# Mutating a nanobody against a DUF488 domain-containing protein

The target, a DUF488 domain-containing protein from Methanobacteriales: MQTGENLGDNIVYTVGHSNIELKKFIKLLKLHKVRSLVDVRSAPYSKYVPQFNKKDLELTLENKGVEYIYLGDKIGGKPKDEKYYINGKVQYNLVEETDAFKEGISVLISVAFCKKTVLMCSEENPYSCHRHHLIAQNLLKRGLKVFHLRGDGTLERAMMEDIQLKLF

The starting binder, a nanobody (VHH): QVQLVESGGGLVQPGGSLRLSCAASGFTFGILLMNWYRQVPGQGLEWVTSISRRGYTFYADSVKGRFTVSRDNPKSTVSLQMNSLKPEDTGVYYCMAVTRLPKIEAHWGQGTQVTVSS

A model of the two together, with the target as the first chain:
Amino acid sequence: MQTGENLGDNIVYTVGHSNIELKKFIKLLKLHKVRSLVDVRSAPYSKYVPQFNKKDLELTLENKGVEYIYLGDKIGGKPKDEKYYINGKVQYNLVEETDAFKEGISVLISVAFCKKTVLMCSEENPYSCHRHHLIAQNLLKRGLKVFHLRGDGTLERAMMEDIQLKLF
Amino acid sequence: QVQLVESGGGLVQPGGSLRLSCAASGFTFGILLMNWYRQVPGQGLEWVTSISRRGYTFYADSVKGRFTVSRDNPKSTVSLQMNSLKPEDTGVYYCMAVTRLPKIEAHWGQGTQVTVSS
Repeated sequence: MQTGENLGDNIVYTVGHSNIELKKFIKLLKLHKVRSLVDVRSAPYSKYVPQFNKKDLELTLENKGVEYIYLGDKIGGKPKDEKYYINGKVQYNLVEETDAFKEGISVLISVAFCKKTVLMCSEENPYSCHRHHLIAQNLLKRGLKVFHLRGDGTLERAMMEDIQLKLF
Repeated sequence: QVQLVESGGGLVQPGGSLRLSCAASGFTFGILLMNWYRQVPGQGLEWVTSISRRGYTFYADSVKGRFTVSRDNPKSTVSLQMNSLKPEDTGVYYCMAVTRLPKIEAHWGQGTQVTVSS
């Protein structure tokens, strides 16, 4: 078979920007040769970390040869509709069943097959963020590999959560 | 301009087979990912399978081993071979293409009905 695609090319990376300087963040992306960033923040604006506001981030990334794509409206961790919350806490099992989320996952996967792609949220710690508990879990269910890019530049492979442990 | 047209749906008995096609036209840039979704009335969409530009295939657990997605690049079509069909496979099947320009976008077909019933 002459056109077999490399199964190892089905990888998505994740990162949290935290409150670091934009230059340090860009250096982290360049270390791993990232060519596309998918912003999955429901609210891509903050007065506390303005260096990561969508407008400025998009311009800076594009000037550095990294494509910026916003998907926070489809696969963000804080949906607007209150029906997805119990006691103020988002219910990922409800969000992942929405048509918007399912479509957004397919869009994210297609970007990753084109270019080395990182999805980005705010939290540096993936295990406290929807990027691990919602997005990564759904990518793994579709058969992709997911790696969390940590602030020290290392990669951690995301694993499917144990259903028993997740319930507790 | 950009158009996706599904065909091949119909009524089939449990255990039977159908082959769906999705014909793509008006795409001046390559389709990055072609997807099949299905919808049971009163429920949301269910992702069924995807095929990438490079030929990677992905299947929902509920259809693995029974469904096969394939591409025919010269004809600009994607096909879904559905074997060992079950009543729970009943639904409207949509193809969806993700394209690059002017920005990353999803494009949906109008759907084709599949009914699996005695």

Residues are numbered sequentially along each chain, without an antibody numbering scheme. All structures and binding changes here are computed predictions, and none is confirmed by measurement.

The site centres on a helical stretch of the target that presents Ser106, Val107, Ile109, Ser110 and Phe113. The binder meets it with Leu33 from CDR1, Ser52, Tyr56 and Phe58 from CDR2, and Val98 and Ile104 from CDR3. CDR2 also reaches the target loops carrying Asp9 and Leu144, while framework residues Tyr37, Leu45 and Trp108 form hydrogen bonds around target Lys102 and Glu103.

Each variant is made from, and compared with, the best design so far, called the parent.

## S52Y

Is predicted binding gained or reduced with S52Y?

Result: Greatly reduced, so the parent stays.

In CDR2, the small Ser52 rests against target Phe113. With tyrosine there, the binder cannot be placed reliably on the target. A plausible reading is that a large ring has too little room.

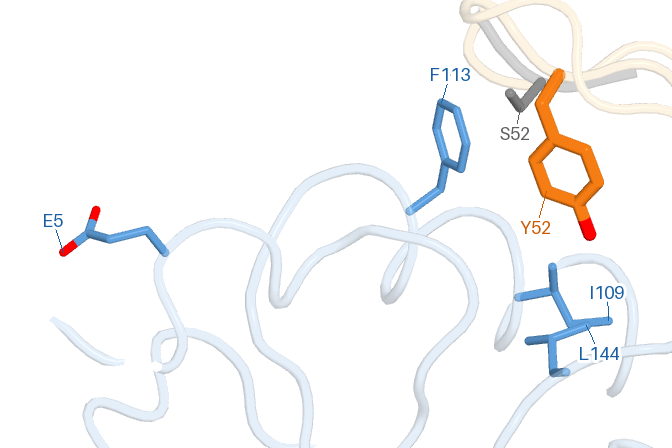
S52Y near target Ile109, Phe113 and Leu144, with the old side chain in gray, the new one in orange and target residues in blue. Here and below, any dashes link polar atoms that lie close in one sampled model; only those that persist from model to model count as bonds in the text.

## Y56F

How does the Y56F variant stack up against the parent on predicted binding?

Result: Ahead of it, and Y56F is carried forward.

Tyr56 in CDR2 touches target Asp9 and Phe113. Phenylalanine, the same ring without the hydroxyl, keeps only the Asp9 contact, and binder Leu33 loses touch with target Ser106. These losses do not explain the improvement.

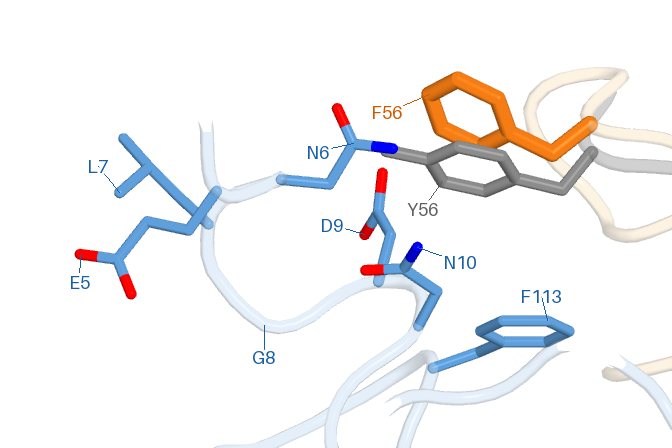
Y56F beside target Asp9, Asn10 and Phe113.

## F56Q

What's F56Q likely to do to binding?

Result: It is predicted to diminish it, so Phe56 stays.

The binder's ring lies against target Asp9, whereas glutamine only grazes target Asn6, Asp9 and Phe113. In this parent, the flexible polar side chain seems a poor substitute for the ring's packing.

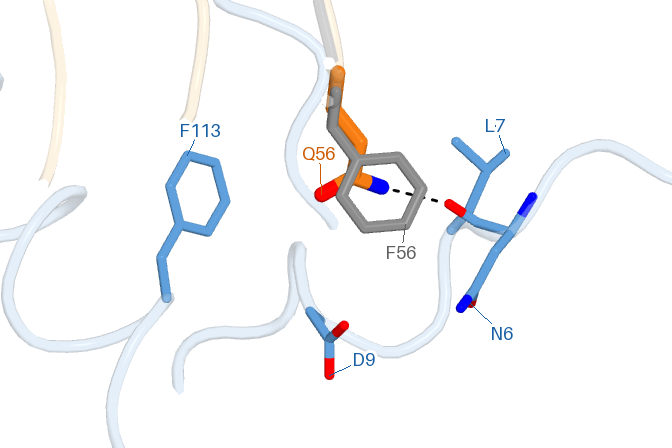
F56Q beside target Asn6, Asp9 and Phe113.

## F58L

Good or bad for predicted binding: F58L?

Result: Good, and this variant becomes the parent.

Phe58 in CDR2 contacts target Asn10, Phe113, Gly143 and Leu144. Leucine keeps Phe113 and Leu144 and trades the other two for target Ile109. Its smaller, branched side chain probably fits this hydrophobic cluster better. Binder Asn35 also gains a hydrogen bond to target Ser106.

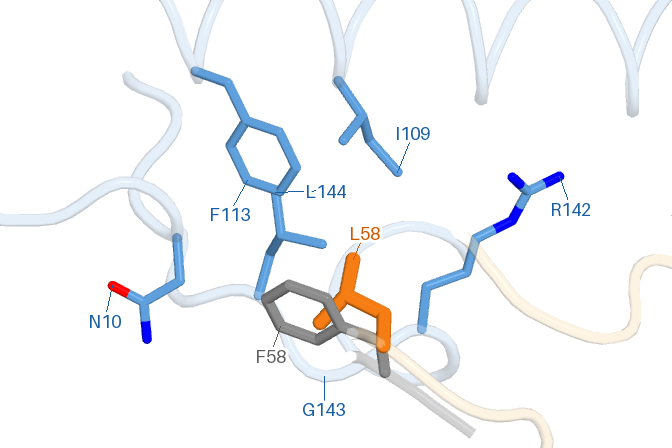
F58L among target Asn10, Ile109, Phe113 and Leu144.

## L58P

Is modelled binding gained or reduced with L58P?

Result: Reduced, so Leu58 stays.

Proline gives up target Ile109, Phe113 and Leu144 for Arg142. It is probably too short to fill the cluster, and it also constrains the backbone. New contacts from binder Phe56 to target Gly143 and Leu144, and from binder Ile104 to target Val111, do not make up the difference.

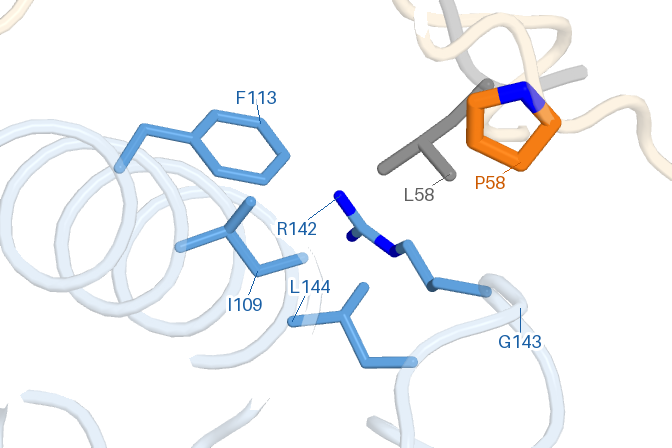
L58P near target Ile109, Phe113, Arg142 and Leu144.

## S52W

How does S52W compare with the parent on computed binding?

Result: Far behind it, and the mutation is dropped.

Tryptophan keeps serine's contact with target Phe113 and adds Ile109. However, binder Leu58 loses target Ile109 and Leu144, and binder Asn35 loses its hydrogen bond to target Ser106. The large ring appears to crowd out a neighbour, consistent with the poor outcome for tyrosine here.

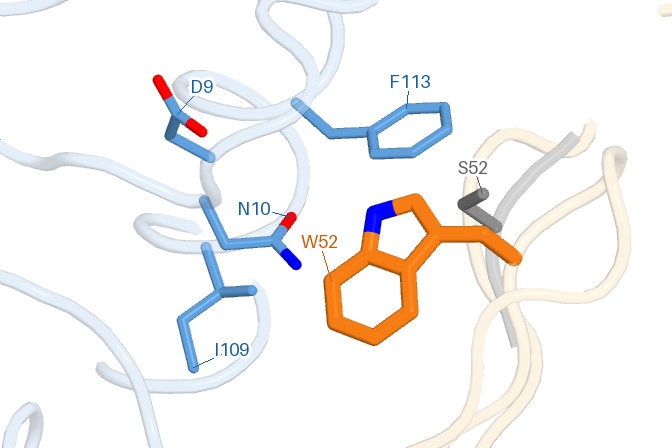
S52W beside target Ile109 and Phe113.

## L32Y, L33V and F56Y

What are L32Y, L33V and F56Y together likely to do to binding?

Result: They are expected to diminish it, and none is kept.

In CDR1, Leu32 touches target Ser110, but Tyr32 finds no stable partner. The shorter Val33 holds target Ser110 and Phe113 while losing Ser106. In CDR2, position 56 leaves target Phe113, its partner in this parent, and hydrogen-bonds to target Asn10. Thinner packing along the helix may be the cost, though no single mutation can be blamed.

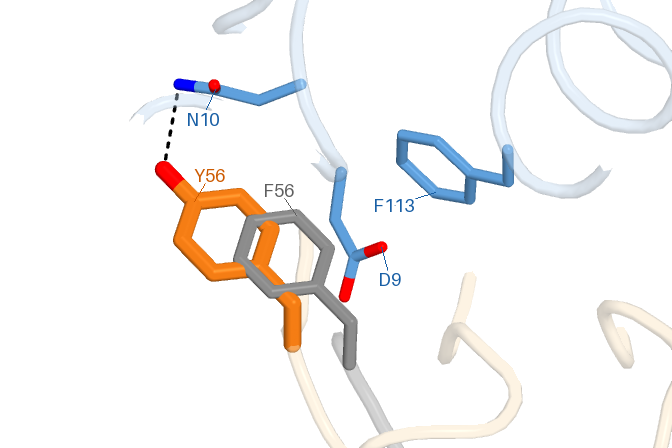
F56Y beside target Asp9, Asn10 and Phe113.

## L58F, V98G and I104L

Good or bad for modelled binding: L58F with V98G and I104L?

Result: Very bad, so the parent stays.

The binder adopts a different pose, with position 58 leaving its hydrophobic cluster for target Leu71 and Val107. In CDR3, Val98 touches target Val107 and Ser110, and Ile104 touches target Ile69 and Val107; neither replacement holds a lasting contact. Disturbing several hydrophobic contacts at once probably undermines the original pose.

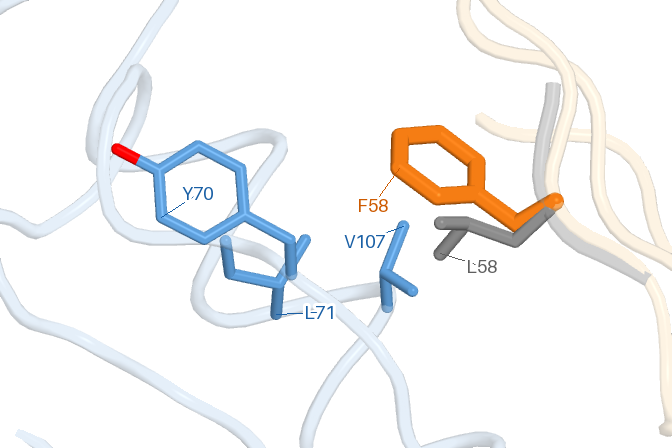
L58F near target Tyr70, Leu71 and Val107, with the parent laid onto the variant's pose.

## N35R, V98D and I104L

Is predicted binding gained or reduced with N35R, V98D and I104L?

Result: Sharply reduced, and all three are dropped.

In the parent, Asn35 in CDR1 hydrogen-bonds to target Ser106, while binder Val98 and Ile104 both lean on target Val107. The variant has no dependable pose. Burying two charges against this uncharged surface could be costly, but the individual effects are unknown.

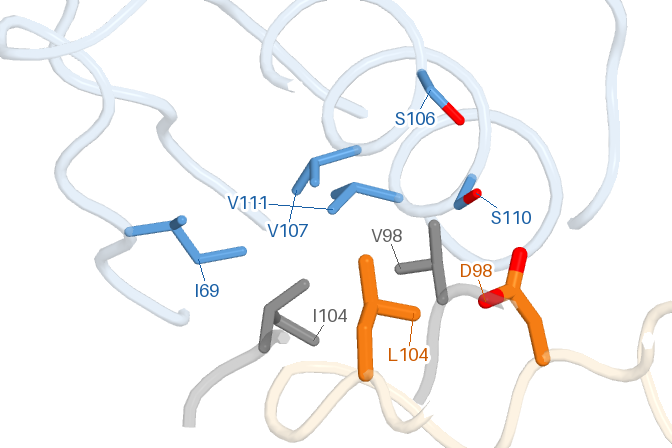
I104L and V98D near target Ile69, Val107 and Ser110.

## M96R

How does the M96R variant stack up against the parent on predicted binding?

Result: Far behind it, so Met96 stays.

Met96, at the base of CDR3, only brushes target Glu103 and Ser106. Arginine might seem a natural partner for that glutamate, yet no reliable complex emerges. Perhaps methionine supports the binder's own packing in a space unsuited to a charge.

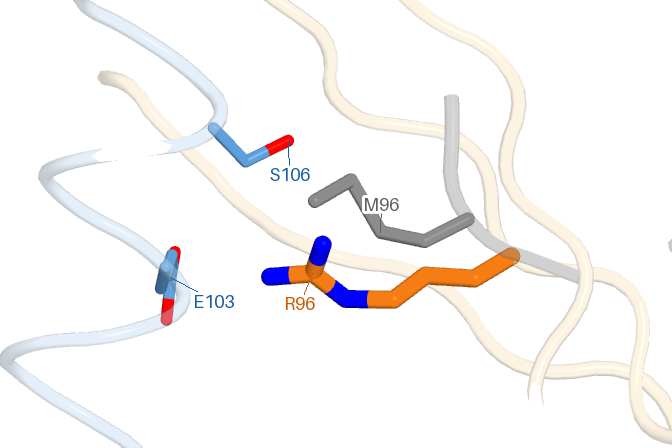
M96R beside target Glu103 and Ser106.

## L33M, F56R and V98I

What are L33M, F56R and V98I likely to do to binding?

Result: They are predicted to enhance it, and all three enter the parent.

Binder Met33 keeps target Ser106, Ser110 and Phe113 and also reaches Ile109. Binder Arg56 retains target Phe113, lies against Asp9 and hydrogen-bonds to its backbone. Binder Ile98 adds target Ser106 to Val107 and Ser110. Meanwhile, binder Leu32 loses target Ser110, and binder Asn35 loses its hydrogen bond. Fuller coverage of the helix and loop may explain the gain, which belongs to the set as a whole.

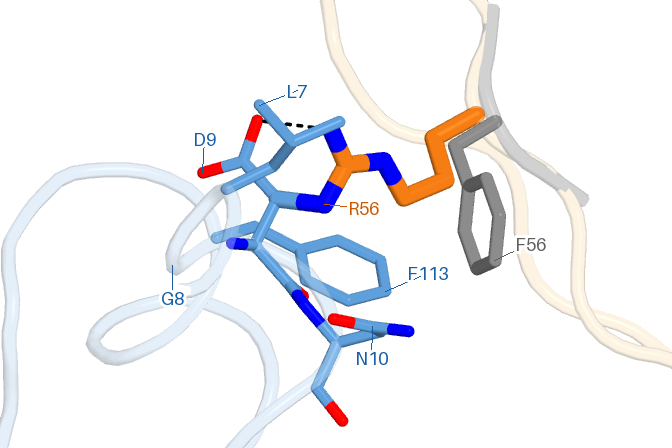
F56R beside target Asp9, Asn10 and Phe113.

## R56Q

Good or bad for computed binding: R56Q?

Result: Neither good nor bad, so Arg56 stays.

Glutamine still touches target Phe113 but loses both the packing and the hydrogen bond at target Asp9. Those contacts therefore seem dispensable here. Glutamine fares worse than phenylalanine in an earlier parent, a reminder that an outcome depends on the comparison.

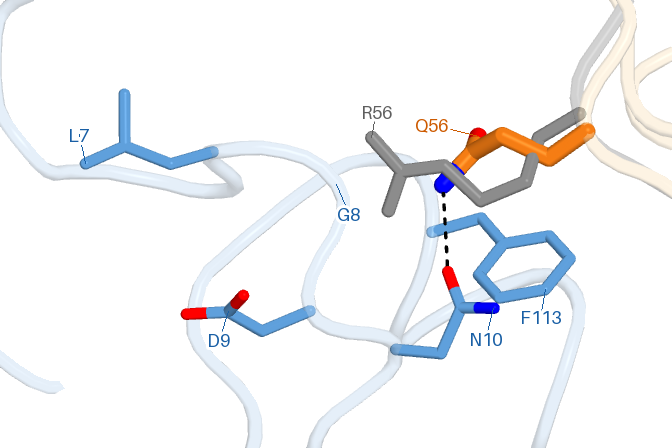
R56Q beside target Asp9 and Phe113.

## I98V

Is predicted binding gained or reduced with I98V?

Result: Neither; it's about unchanged, and Ile98 stays.

Valine, one carbon smaller, keeps target Val107 and Ser110 but loses Ser106. Either branched hydrophobic residue appears adequate. Together with R56Q, this hints that binder Met33 matters in the earlier combined gain, although no variant isolates it.

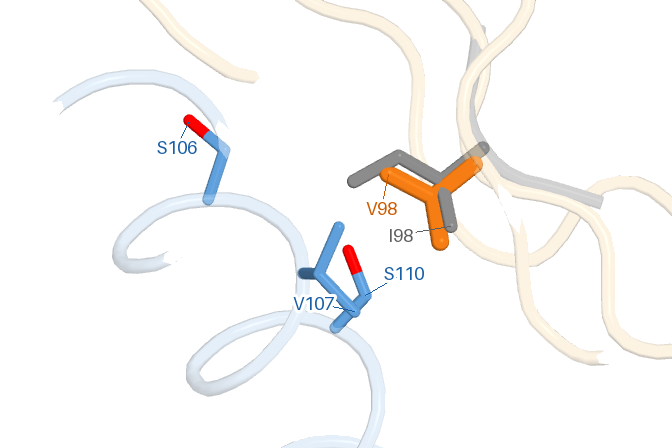
I98V beside target Ser106, Val107 and Ser110.

## S52P

Where does S52P stand against the parent on modelled binding?

Result: Roughly level, and Ser52 is retained.

Proline rests on target Phe113 as serine does. Binder Met33 loses target Ser106, and binder Arg56 loses target Phe113 and its hydrogen bond to Asp9, at little apparent cost. Set beside tyrosine and tryptophan, proline suggests that compactness matters more here than a hydroxyl.

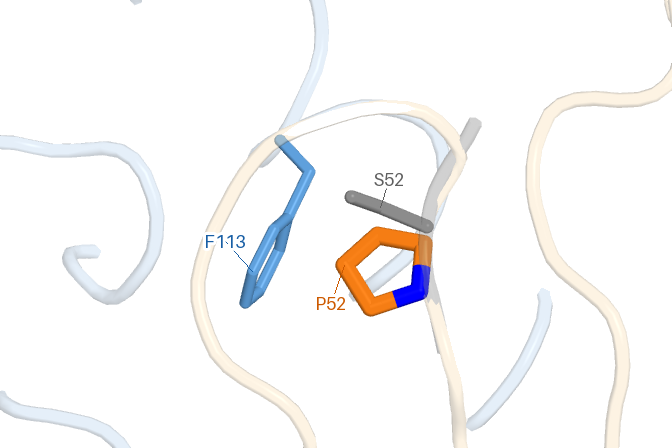
S52P beside target Phe113.

## L58W

What's L58W likely to do to binding?

Result: It is expected to diminish it greatly, so Leu58 stays.

Of leucine's target partners, tryptophan keeps Phe113 and loses Ile109 and Leu144. Its broad, rigid ring is probably too large to settle into the cluster, in line with leucine's advantage over phenylalanine.

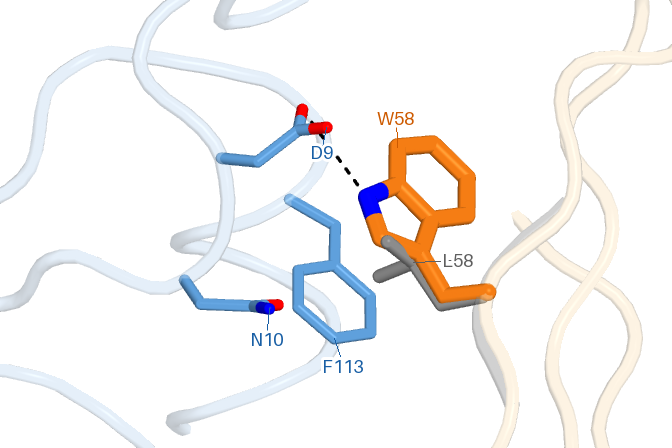
L58W near target Asp9, Asn10 and Phe113, with the parent laid onto the variant's pose.

## N35L, I98V and I104G

Good or bad for predicted binding: N35L with I98V and I104G?

Result: Very bad, and none is carried forward.

Binder Leu35 sits against target Ser106, which asparagine only skims, and binder Val98 loses that same serine. Binder Gly104, lacking a side chain, hardly reaches target Val107. A new salt bridge from binder Lys103 to target Glu62 does not rescue the variant. Since I98V alone is about neutral, suspicion falls on N35L, I104G or the combination.

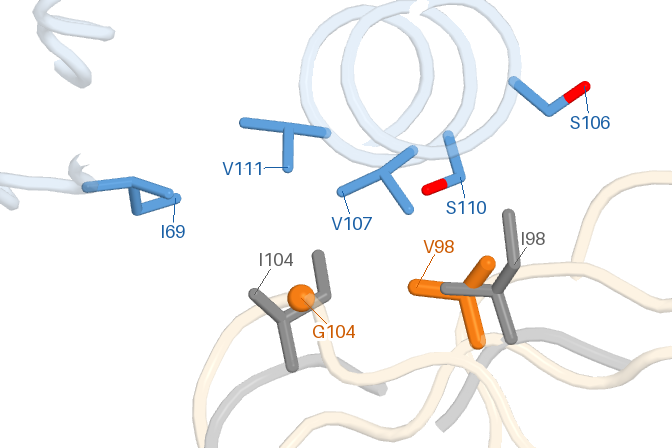
I98V and I104G near target Ile69, Ser106, Val107 and Ser110.

## R56H, L58K and A106Y

Is computed binding gained or reduced with R56H, L58K and A106Y?

Result: Greatly reduced, so the parent stays.

In the parent, Arg56 meets target Asp9 and Phe113, Leu58 sits in the hydrophobic cluster, and Ala106 in CDR3 touches target Glu103. The variant's placement is too uncertain to read contacts from. A charge in the cluster or a large ring replacing alanine could each do harm, but the three effects cannot be separated.

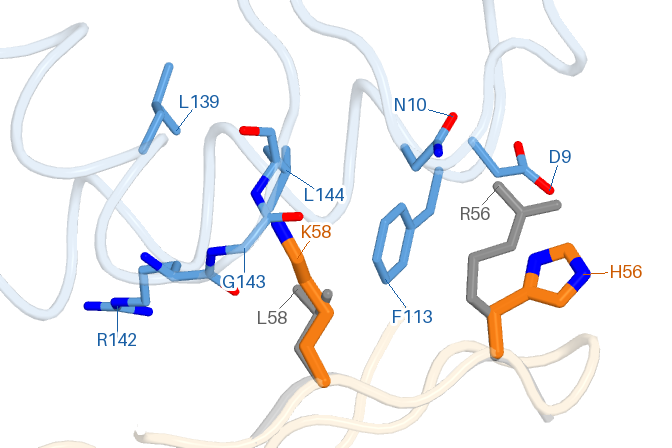
L58K and R56H near target Asp9, Phe113 and Leu144, with the variant laid onto the parent's pose.

## R100Y

How does the R100Y variant stack up against the parent on predicted binding?

Result: Roughly level, so Arg100 stays.

Arg100 in CDR3 forms a salt bridge with target Glu67 but lies near the positive target Lys115. Tyrosine hydrogen-bonds to both and rests against Glu67. Losing the attraction may be balanced by the new hydrogen bonds and relief from repulsion.

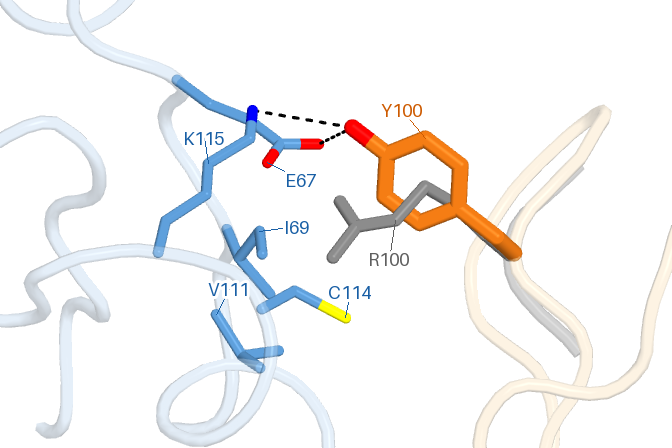
R100Y beside target Glu67 and Lys115.

## The final design: L33M, Y56R, F58L and V98I

The best design overall is the parent formed by adding L33M, F56R and V98I: QVQLVESGGGLVQPGGSLRLSCAASGFTFGILMMNWYRQVPGQGLEWVTSISRRGRTLYADSVKGRFTVSRDNPKSTVSLQMNSLKPEDTGVYYCMAITRLPKIEAHWGQGTQVTVSS

It differs from the start at four positions, with position 56 passing through phenylalanine on the way to arginine. Its predicted binding is far better than the starting nanobody's, and its interface is modelled with confidence.

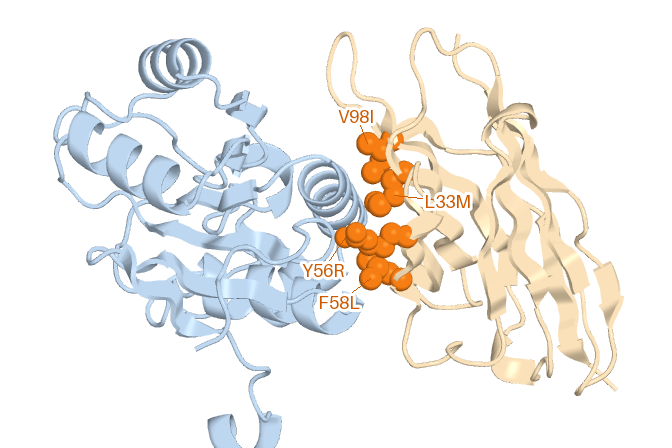
The whole final complex, with the target in pale blue, the binder in pale orange and side chains that differ from the start as orange spheres.

## What this target wants from a binder

The predictions favor medium-sized hydrophobic side chains along the target helix. The clearest case is binder Leu58, set against target Ile109, Phe113 and Leu144. The favored design also has Met33 spanning the helix and Ile104 on target Val107, while isoleucine or valine serves at binder position 98. Framework residues Tyr37, Leu45, Trp47 and Trp108 complete the interface, though no variant tests them.

Binder position 52 appears to need a compact residue, such as serine or proline. There is more freedom at the edges, where arginine or glutamine at position 56 and arginine or tyrosine at position 100 give similar predicted binding in the final design.

The predictions disfavor large rings at binder positions 52 and 58, proline at 58 and arginine at 96. On the less direct evidence of combined mutations, they also argue against charges at 35, 58 and 98, and against glycine at 98 or 104.